An isoleucine on an exposed β-strand marked the centre of this site on the target, a Txe/YoeB family addiction module toxin from Staphylococcus. Its backbone paired with the CDR3 loop of the starting nanobody, while CDR1 and CDR2 rested against neighbouring helices.

Target sequence: MSKYSIIIHISVKEDLKKLKQSRLMNEAITIINTLKYDPYEDSQSYTKLLSNKFNYYSRRISYEHRMIYKVNEENKEVLILSLWSYR

Starting nanobody, the first baseline: QVQLQESGGGLVQAGGSLRLSCAASEHISGIYQVGWFRQAPGKEREFVAAIILIIGYTYYADSVKGRFTISRDNAKRTQYLQMSSLKPEDTAVYYCAAADRIVISDNDRYFDYWGQGTQVTVSS

Co-folded model of the target and the binder:
Amino acid sequence: MSKYSIIIHISVKEDLKKLKQSRLMNEAITIINTLKYDPYEDSQSYTKLLSNKFNYYSRRISYEHRMIYKVNEENKEVLILSLWSYR
Amino acid sequence: QVQLQESGGGLVQAGGSLRLSCAASEHISGIYQVGWFRQAPGKEREFVAAIILIIGYTYYADSVKGRFTISRDNAKRTQYLQMSSLKPEDTAVYYCAAADRIVISDNDRYFDYWGQGTQVTVSS
Repeated sequence: MSKYSIIIHISVKEDLKKLKQSRLMNEAITIINTLKYDPYEDSQSYTKLLSNKFNYYSRRISYEHRMIYKVNEENKEVLILSLWSYR
Repeated sequence: QVQLQESGGGLVQAGGSLRLSCAASEHISGIYQVGWFRQAPGKEREFVAAIILIIGYTYYADSVKGRFTISRDNAKRTQYLQMSSLKPEDTAVYYCAAADRIVISDNDRYFDYWGQGTQVTVSS
């Protein structure tokens, strides 16, 4: 089973601070652990987002916030683009 | 430029404990994560433990989980690896490492700065 490396885009570091200050860090960590082994696992309200030829993925951190990420299969990398995205 | 210095290695009997230390030569505002790797003779360097500094999140290789604890004293810019219940299989040169980005990975390619290593030998 392939493991993925999780890269948190530097623009997202403030989202990490917000998660730490909130009660949501454990939920975000649970998602990160899922992404390490299977970024396509059907859990956590997993959704493939189809926005104009770019395939983003989303998982629920809370009622209000979702994690947004992309997968690079060639390098086995998951790039986290948002941790504080709301809808 | 960041220079890392390990200390605390040595010879210890199986079942014993050691505490490794790693200090940076100066304050570095761009370091987001620090960790430990090890390399036994004839084997590839393998991940041991890491901590993401901004959030205090720690993660470990399965082979050391429950026996080793990584920690960080930010005021001293020093990280520690507390090793307990040591086994002969833990014999290796231990390297501290640091990264100037936020990456959760056991792959050494994501760590940018490395110490020279300290020998840990666990006798039966």

All structures and effects described here were computed by a predictive model, and none was measured. Swaps always refer to nanobody residues.

## Variant 1: position 32

Tyr32 to Gln left predicted binding about the same, and the baseline stayed. In CDR1, the tyrosine had packed against target Ile10 and Lys13 and hydrogen-bonded to the lysine. Glutamine lost Ile10 but kept both interactions with Lys13, suggesting that the aromatic ring was dispensable.

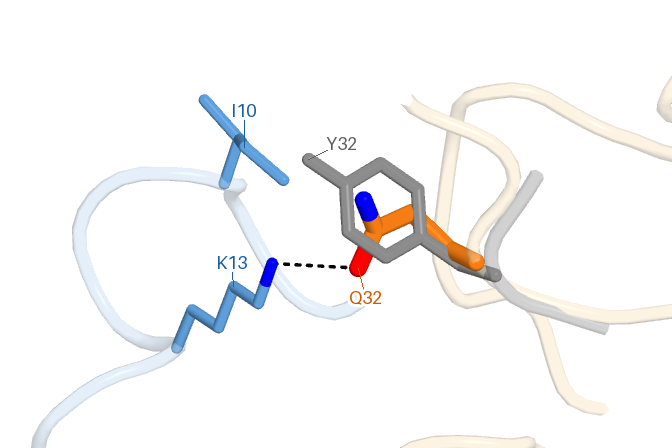
Tyr32 to Gln, with the old side chain gray, the new one orange, and target Ile10 and Lys13 blue. Each close-up shows one of several predicted models, with close polar atoms joined by dashes; only those that persist from model to model count as bonds in the text.

## Variant 2: positions 32, 54 and 105

Tyr32 to Asp, Ile54 to Tyr and Ser105 to Leu were together predicted to weaken binding greatly. Ile54 in CDR2 had lain against target Lys17, and Ser105 in CDR3 had hydrogen-bonded to target Ser5. Leucine lacks serine's hydroxyl, and tyrosine may have crowded the helix, but the variant could not be placed reliably, so the cause remained open.

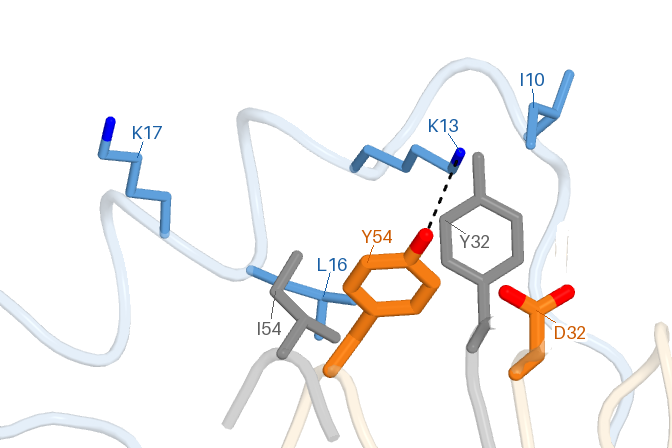
Ile54 to Tyr and Tyr32 to Asp, near target Ile10, Lys13, Leu16 and Lys17.

## Variant 3: positions 102, 106 and 110

The predicted effect of Ile102 to Val, Asp106 to Glu and Tyr110 to Lys was strongly negative. The original CDR3 residues had supplied backbone pairing with target Ile8, a salt bridge to target Lys3 and a hydrogen bond to target Glu77, respectively. No trustworthy complex emerged to show which swap mattered.

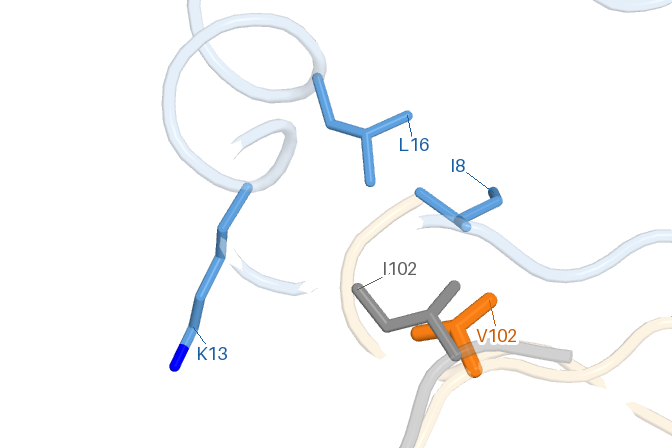
Ile102 to Val, beside target Ile8, Lys13 and Leu16.

## Variant 4: positions 55, 103 and 105

With Ile55 to Thr, Val103 to Ile and Ser105 to Thr, the nanobody was predicted to bind much more weakly. Ile55 had covered target Leu16 and Met25, while Val103 and Ser105 had met target Ile7 and Ser5. A hydroxyl on the hydrophobic patch or extra bulk along the strand could have been responsible, but the new geometry was too uncertain to tell.

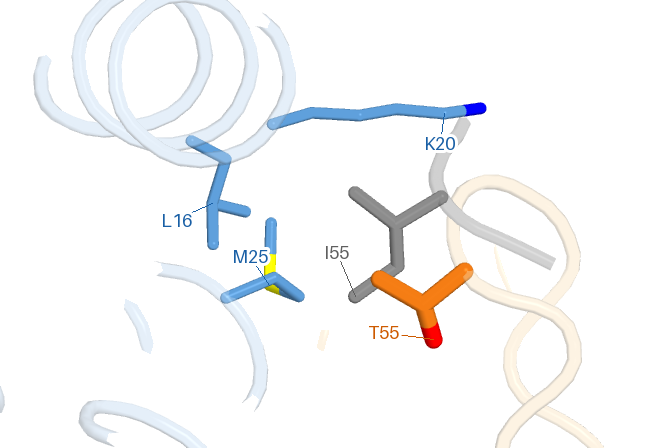
Ile55 to Thr, with target Leu16, Lys20 and Met25.

## Variant 5: positions 32 and 104

Tyr32 to Leu with Ile104 to Thr had a large negative predicted effect. Ile104 had paired its backbone with target Ile6 and set its side chain against target Ile32. Threonine offers less hydrophobic surface there, and leucine cannot reproduce the tyrosine's hydrogen bond to target Lys13. Without a dependable binding mode, both explanations remained inferences.

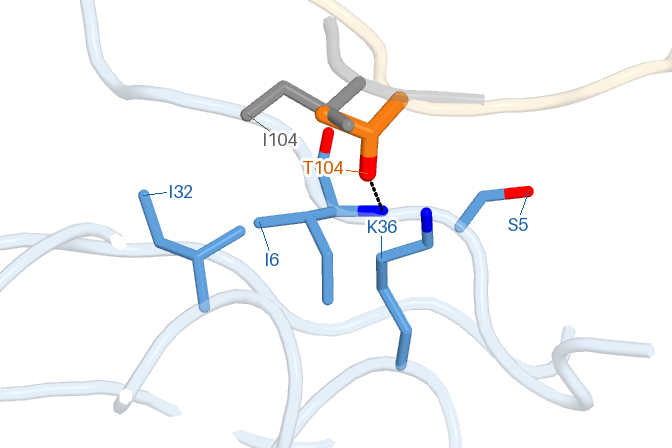
Ile104 to Thr, among target Ser5, Ile6, Ile32 and Lys36.

## Variant 6: positions 54, 57 and 102

Ile54 to Ala, Tyr57 to Glu and Ile102 to Gln were predicted to weaken binding sharply. The old side chains had rested on target Lys17, Ile29 and Ile8, respectively. Shrinking one and making the others more polar plausibly removed too much hydrophobic packing, although the model settled on no convincing arrangement.

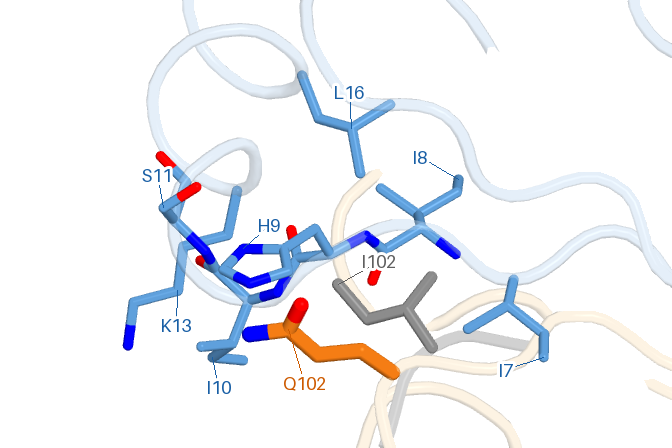
Ile102 to Gln, laid onto the earlier design's pose near target Ile8, Ile10, Lys13 and Leu16.

## Variant 7: positions 32, 55 and 112

The variant carrying Tyr32 to Gln, Ile55 to Val and Asp112 to Asn was predicted to bind more tightly and became the baseline. Gln32 touched target Ile10 and hydrogen-bonded to target Lys13. Val55, smaller but still hydrophobic, kept target Leu16 and exchanged Met25 for Lys17 and Lys20, taking over from nanobody Ile54 a backbone hydrogen bond to Lys20.

Nanobody Ile54 also gained target Lys13 and Tyr57 gained target Met25, while Asp106 lost its salt bridge. Position 112 made no lasting contact before or after. CDR2 may have settled better against the helices, but no single swap could be credited.

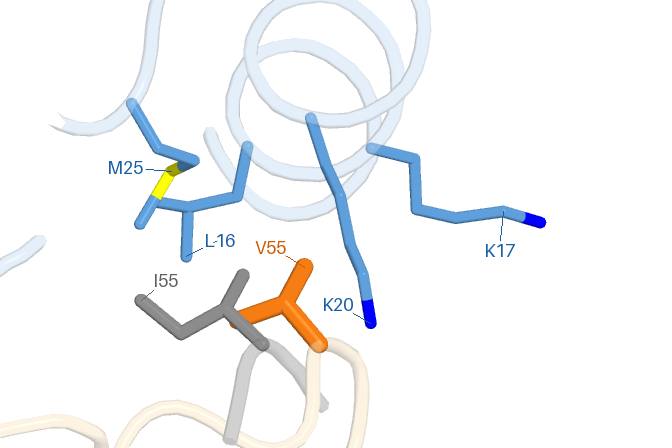
Ile55 to Val, beside target Leu16, Lys17, Lys20 and Met25.

## Variant 8: position 109

Arg109 to Lys was about neutral for predicted binding and was not kept. Lysine preserved the salt bridge from CDR3 to target Glu77 but lost arginine's hydrogen bond to the backbone of target Asn75. That additional bond apparently contributed little while the charge pair remained.

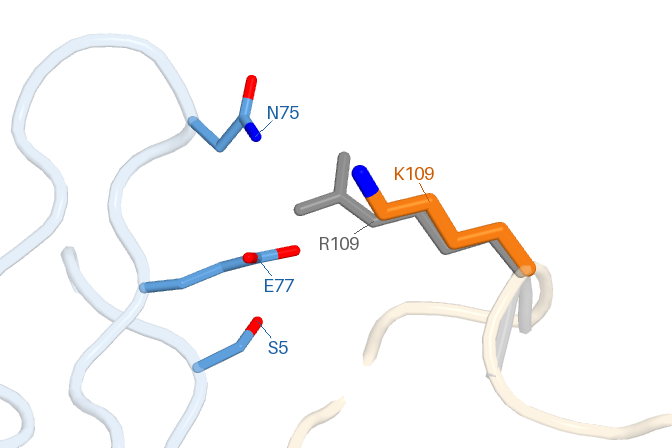
Arg109 to Lys, with target Ser5, Asn75 and Glu77.

## Variant 9: positions 103, 105 and 110

For Val103 to Met, Ser105 to Phe and Tyr110 to His, the predicted effect was strongly negative. Val103 had only grazed the strand, whereas Ser105 had bonded to target Ser5 and Tyr110 had spanned target Ser5, Ile7 and Glu77. A phenyl ring may not have fitted in serine's place, though no reliable structure was available to separate the swaps.

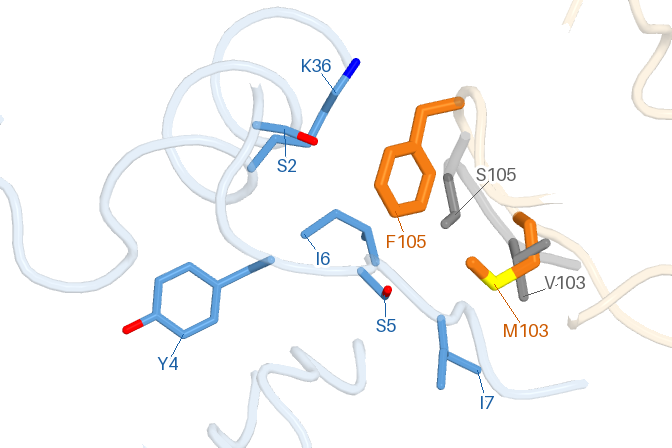
Ser105 to Phe and Val103 to Met, along target Tyr4, Ser5, Ile6 and Ile7.

## Variant 10: position 111

Phe111 to Tyr was predicted to strengthen binding and joined the baseline. Neither ring made steady contact with the target, so the contacts did not explain the gain. The added hydroxyl might have supported the shape of CDR3.

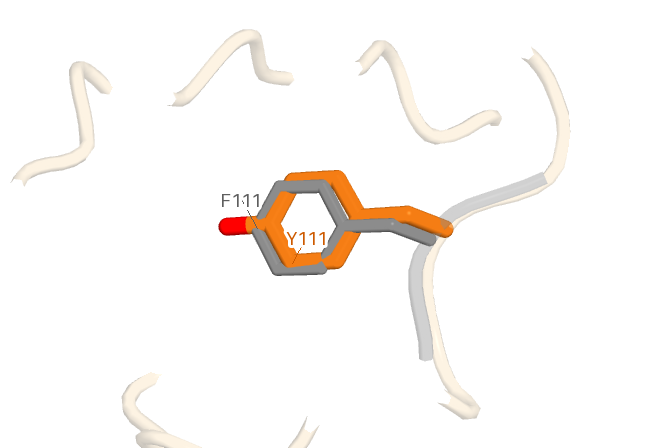
Phe111 to Tyr, with no target residue close enough to draw.

## Variant 11: position 101

Arg101 to His had a negative predicted effect. This CDR3 arginine had lain against target Ile7, whereas histidine found no steady partner, and nanobody Tyr57 also lost target Met25. Histidine is shorter and mostly uncharged, so the cost may have come from losing a flexible, positive side chain.

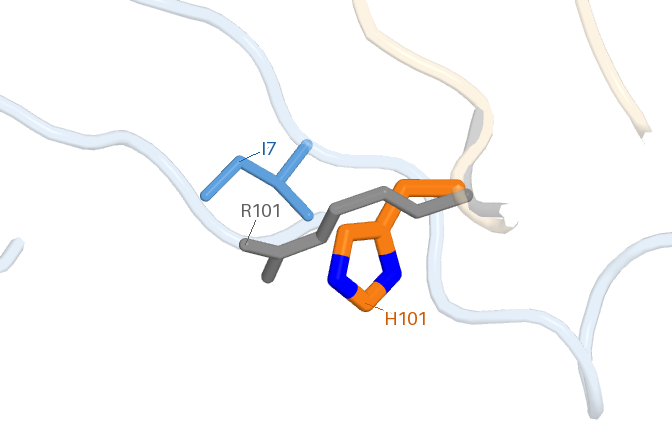
Arg101 to His, near target Ile7.

## Variant 12: positions 54, 57 and 102

After Ile54 to Arg, Tyr57 to Phe and Ile102 to Leu, the nanobody was predicted to bind far more weakly. Ile54 had packed against target Lys13 and Lys17, but arginine only brushed Lys13, perhaps because like charges repelled. Phe57 retained the tyrosine's partners, while Leu102 stayed paired with target Ile8 and traded target Leu16 for Ile10. Nanobody Val55 also shifted from target Lys20 to Lys13. The arginine was a plausible but unproven cause.

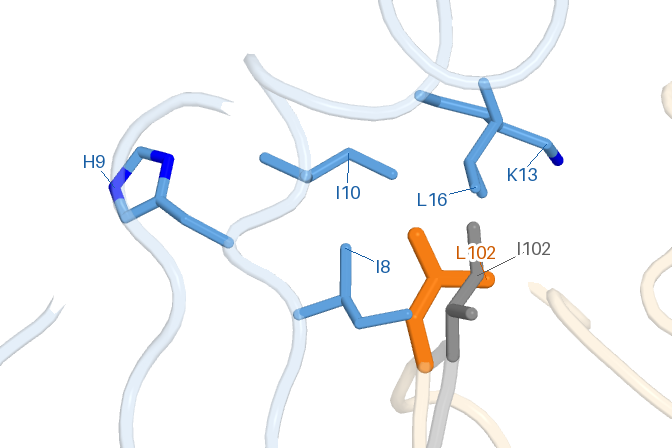
Ile102 to Leu, among target Ile8, Ile10, Lys13 and Leu16.

## Variant 13: positions 101, 104 and 107

Arg101 to Thr, Ile104 to Leu and Asn107 to Pro were predicted to weaken binding greatly. Thr101 scarcely reached target Ile7, Leu104 kept target Ile6 and Ile32, and position 107 still skimmed target Ser5. These modest changes did not explain so large a loss. The missing charge, altered branching or proline's rigidity could each have disturbed CDR3.

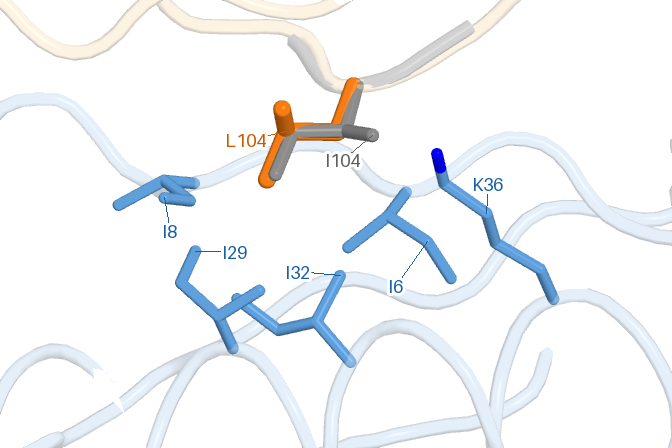
Ile104 to Leu, with target Ile6, Ile8, Ile29 and Ile32.

## Variant 14: position 101

Arg101 to Lys left predicted binding essentially unchanged, so the baseline kept arginine. Like histidine, lysine lost the contact with target Ile7, yet it carried no evident penalty. This suggested that charge or flexibility mattered more here than that packing.

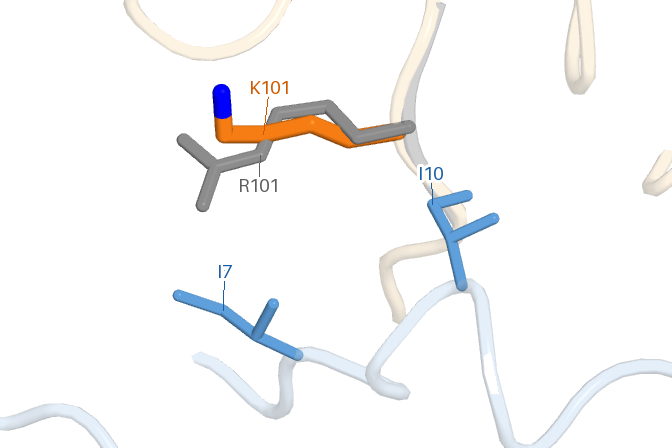
Arg101 to Lys, near target Ile7 and Ile10.

## Variant 15: positions 56, 103 and 104

The predicted effect of Gly56 to Arg, Val103 to Leu and Ile104 to Leu was large and negative. Contacts offered little explanation: position 56 still grazed target Lys20, Leu103 kept target Ile7, and Leu104 even added packing on target Ile6. Valine and isoleucine, being β-branched, favor an extended backbone more than leucine does, so the strand pairing may have suffered. Replacing glycine could also have strained CDR2.

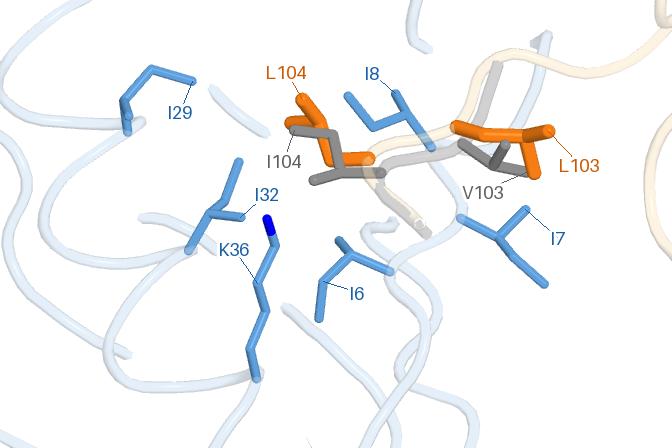
Ile104 to Leu and Val103 to Leu, beside target Ile6, Ile7, Ile8 and Ile32.

## Variant 16: positions 33 and 54

Gln33 to Thr with Ile54 to Val had a positive predicted effect, and both entered the baseline. Val54 kept the packing on target Lys13 and Lys17, whose hydrocarbon stems suit a nonpolar partner. Position 33 in CDR1 had no steady target contact either way. Nanobody Gln32 recovered its hydrogen bond to target Lys13, which had lapsed in the preceding baseline, while Tyr57 lost target Met25 and Val103 lost target Ile7. These mixed changes singled out neither swap.

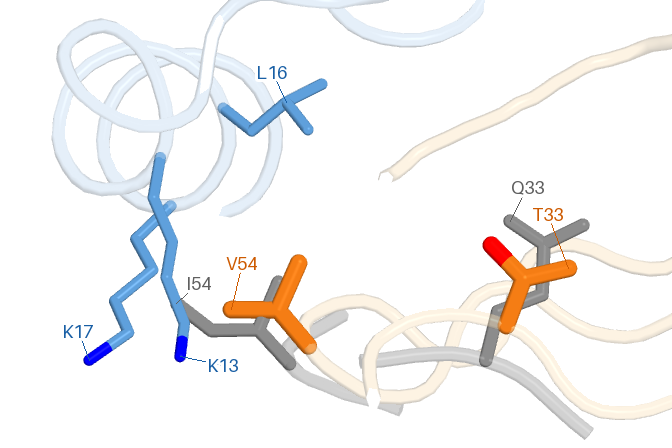
Ile54 to Val and Gln33 to Thr, with target Lys13, Leu16 and Lys17.

## The resulting design

Variant 16 was the best overall, predicted to bind far more tightly than the start. It carried Tyr32 to Gln, Gln33 to Thr, Ile54 to Val, Ile55 to Val, Phe111 to Tyr and Asp112 to Asn.

Final sequence: QVQLQESGGGLVQAGGSLRLSCAASEHISGIQTVGWFRQAPGKEREFVAAIILVVGYTYYADSVKGRFTISRDNAKRTQYLQMSSLKPEDTAVYYCAAADRIVISDNDRYYNYWGQGTQVTVSS

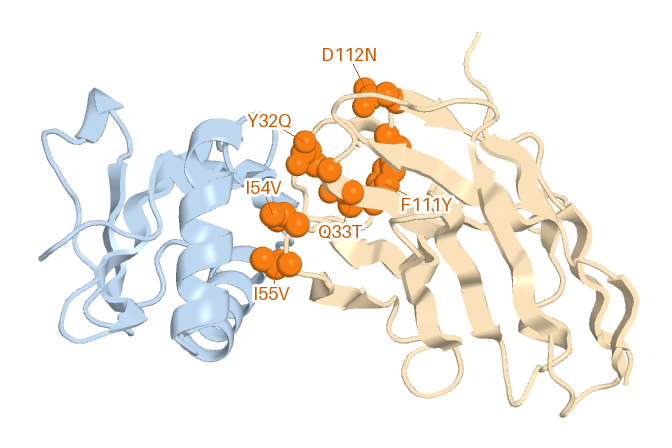
The final complex, with the target pale blue, the nanobody pale orange and side chains differing from the start as orange spheres.

## What this target wanted

The predictions favored an extended CDR3, with hydrophobic, β-branched Ile102 and Ile104 pairing their backbones with target Ile8 and Ile6. Polar nanobody residues flanked this core: small Ser105 met target Ser5, acidic Asp106 met target Lys3, and Tyr110 and a positive residue at 109 met target Glu77. Position 101 did best with arginine or lysine.

Against the helices, the predictions favored compact valines at nanobody positions 54 and 55, alongside a hydrogen-bonding side chain at 32 and the retained aromatic ring at 57. Tyrosine was preferred at 111 despite making no steady contact.

They disfavored histidine at 101, as well as combinations that put bulk or charge at 54, made hydrophobic contacts polar, or altered positions 102 to 105. Those combinations did not isolate individual swaps, but every variant that changed that CDR3 stretch was predicted to bind much more weakly.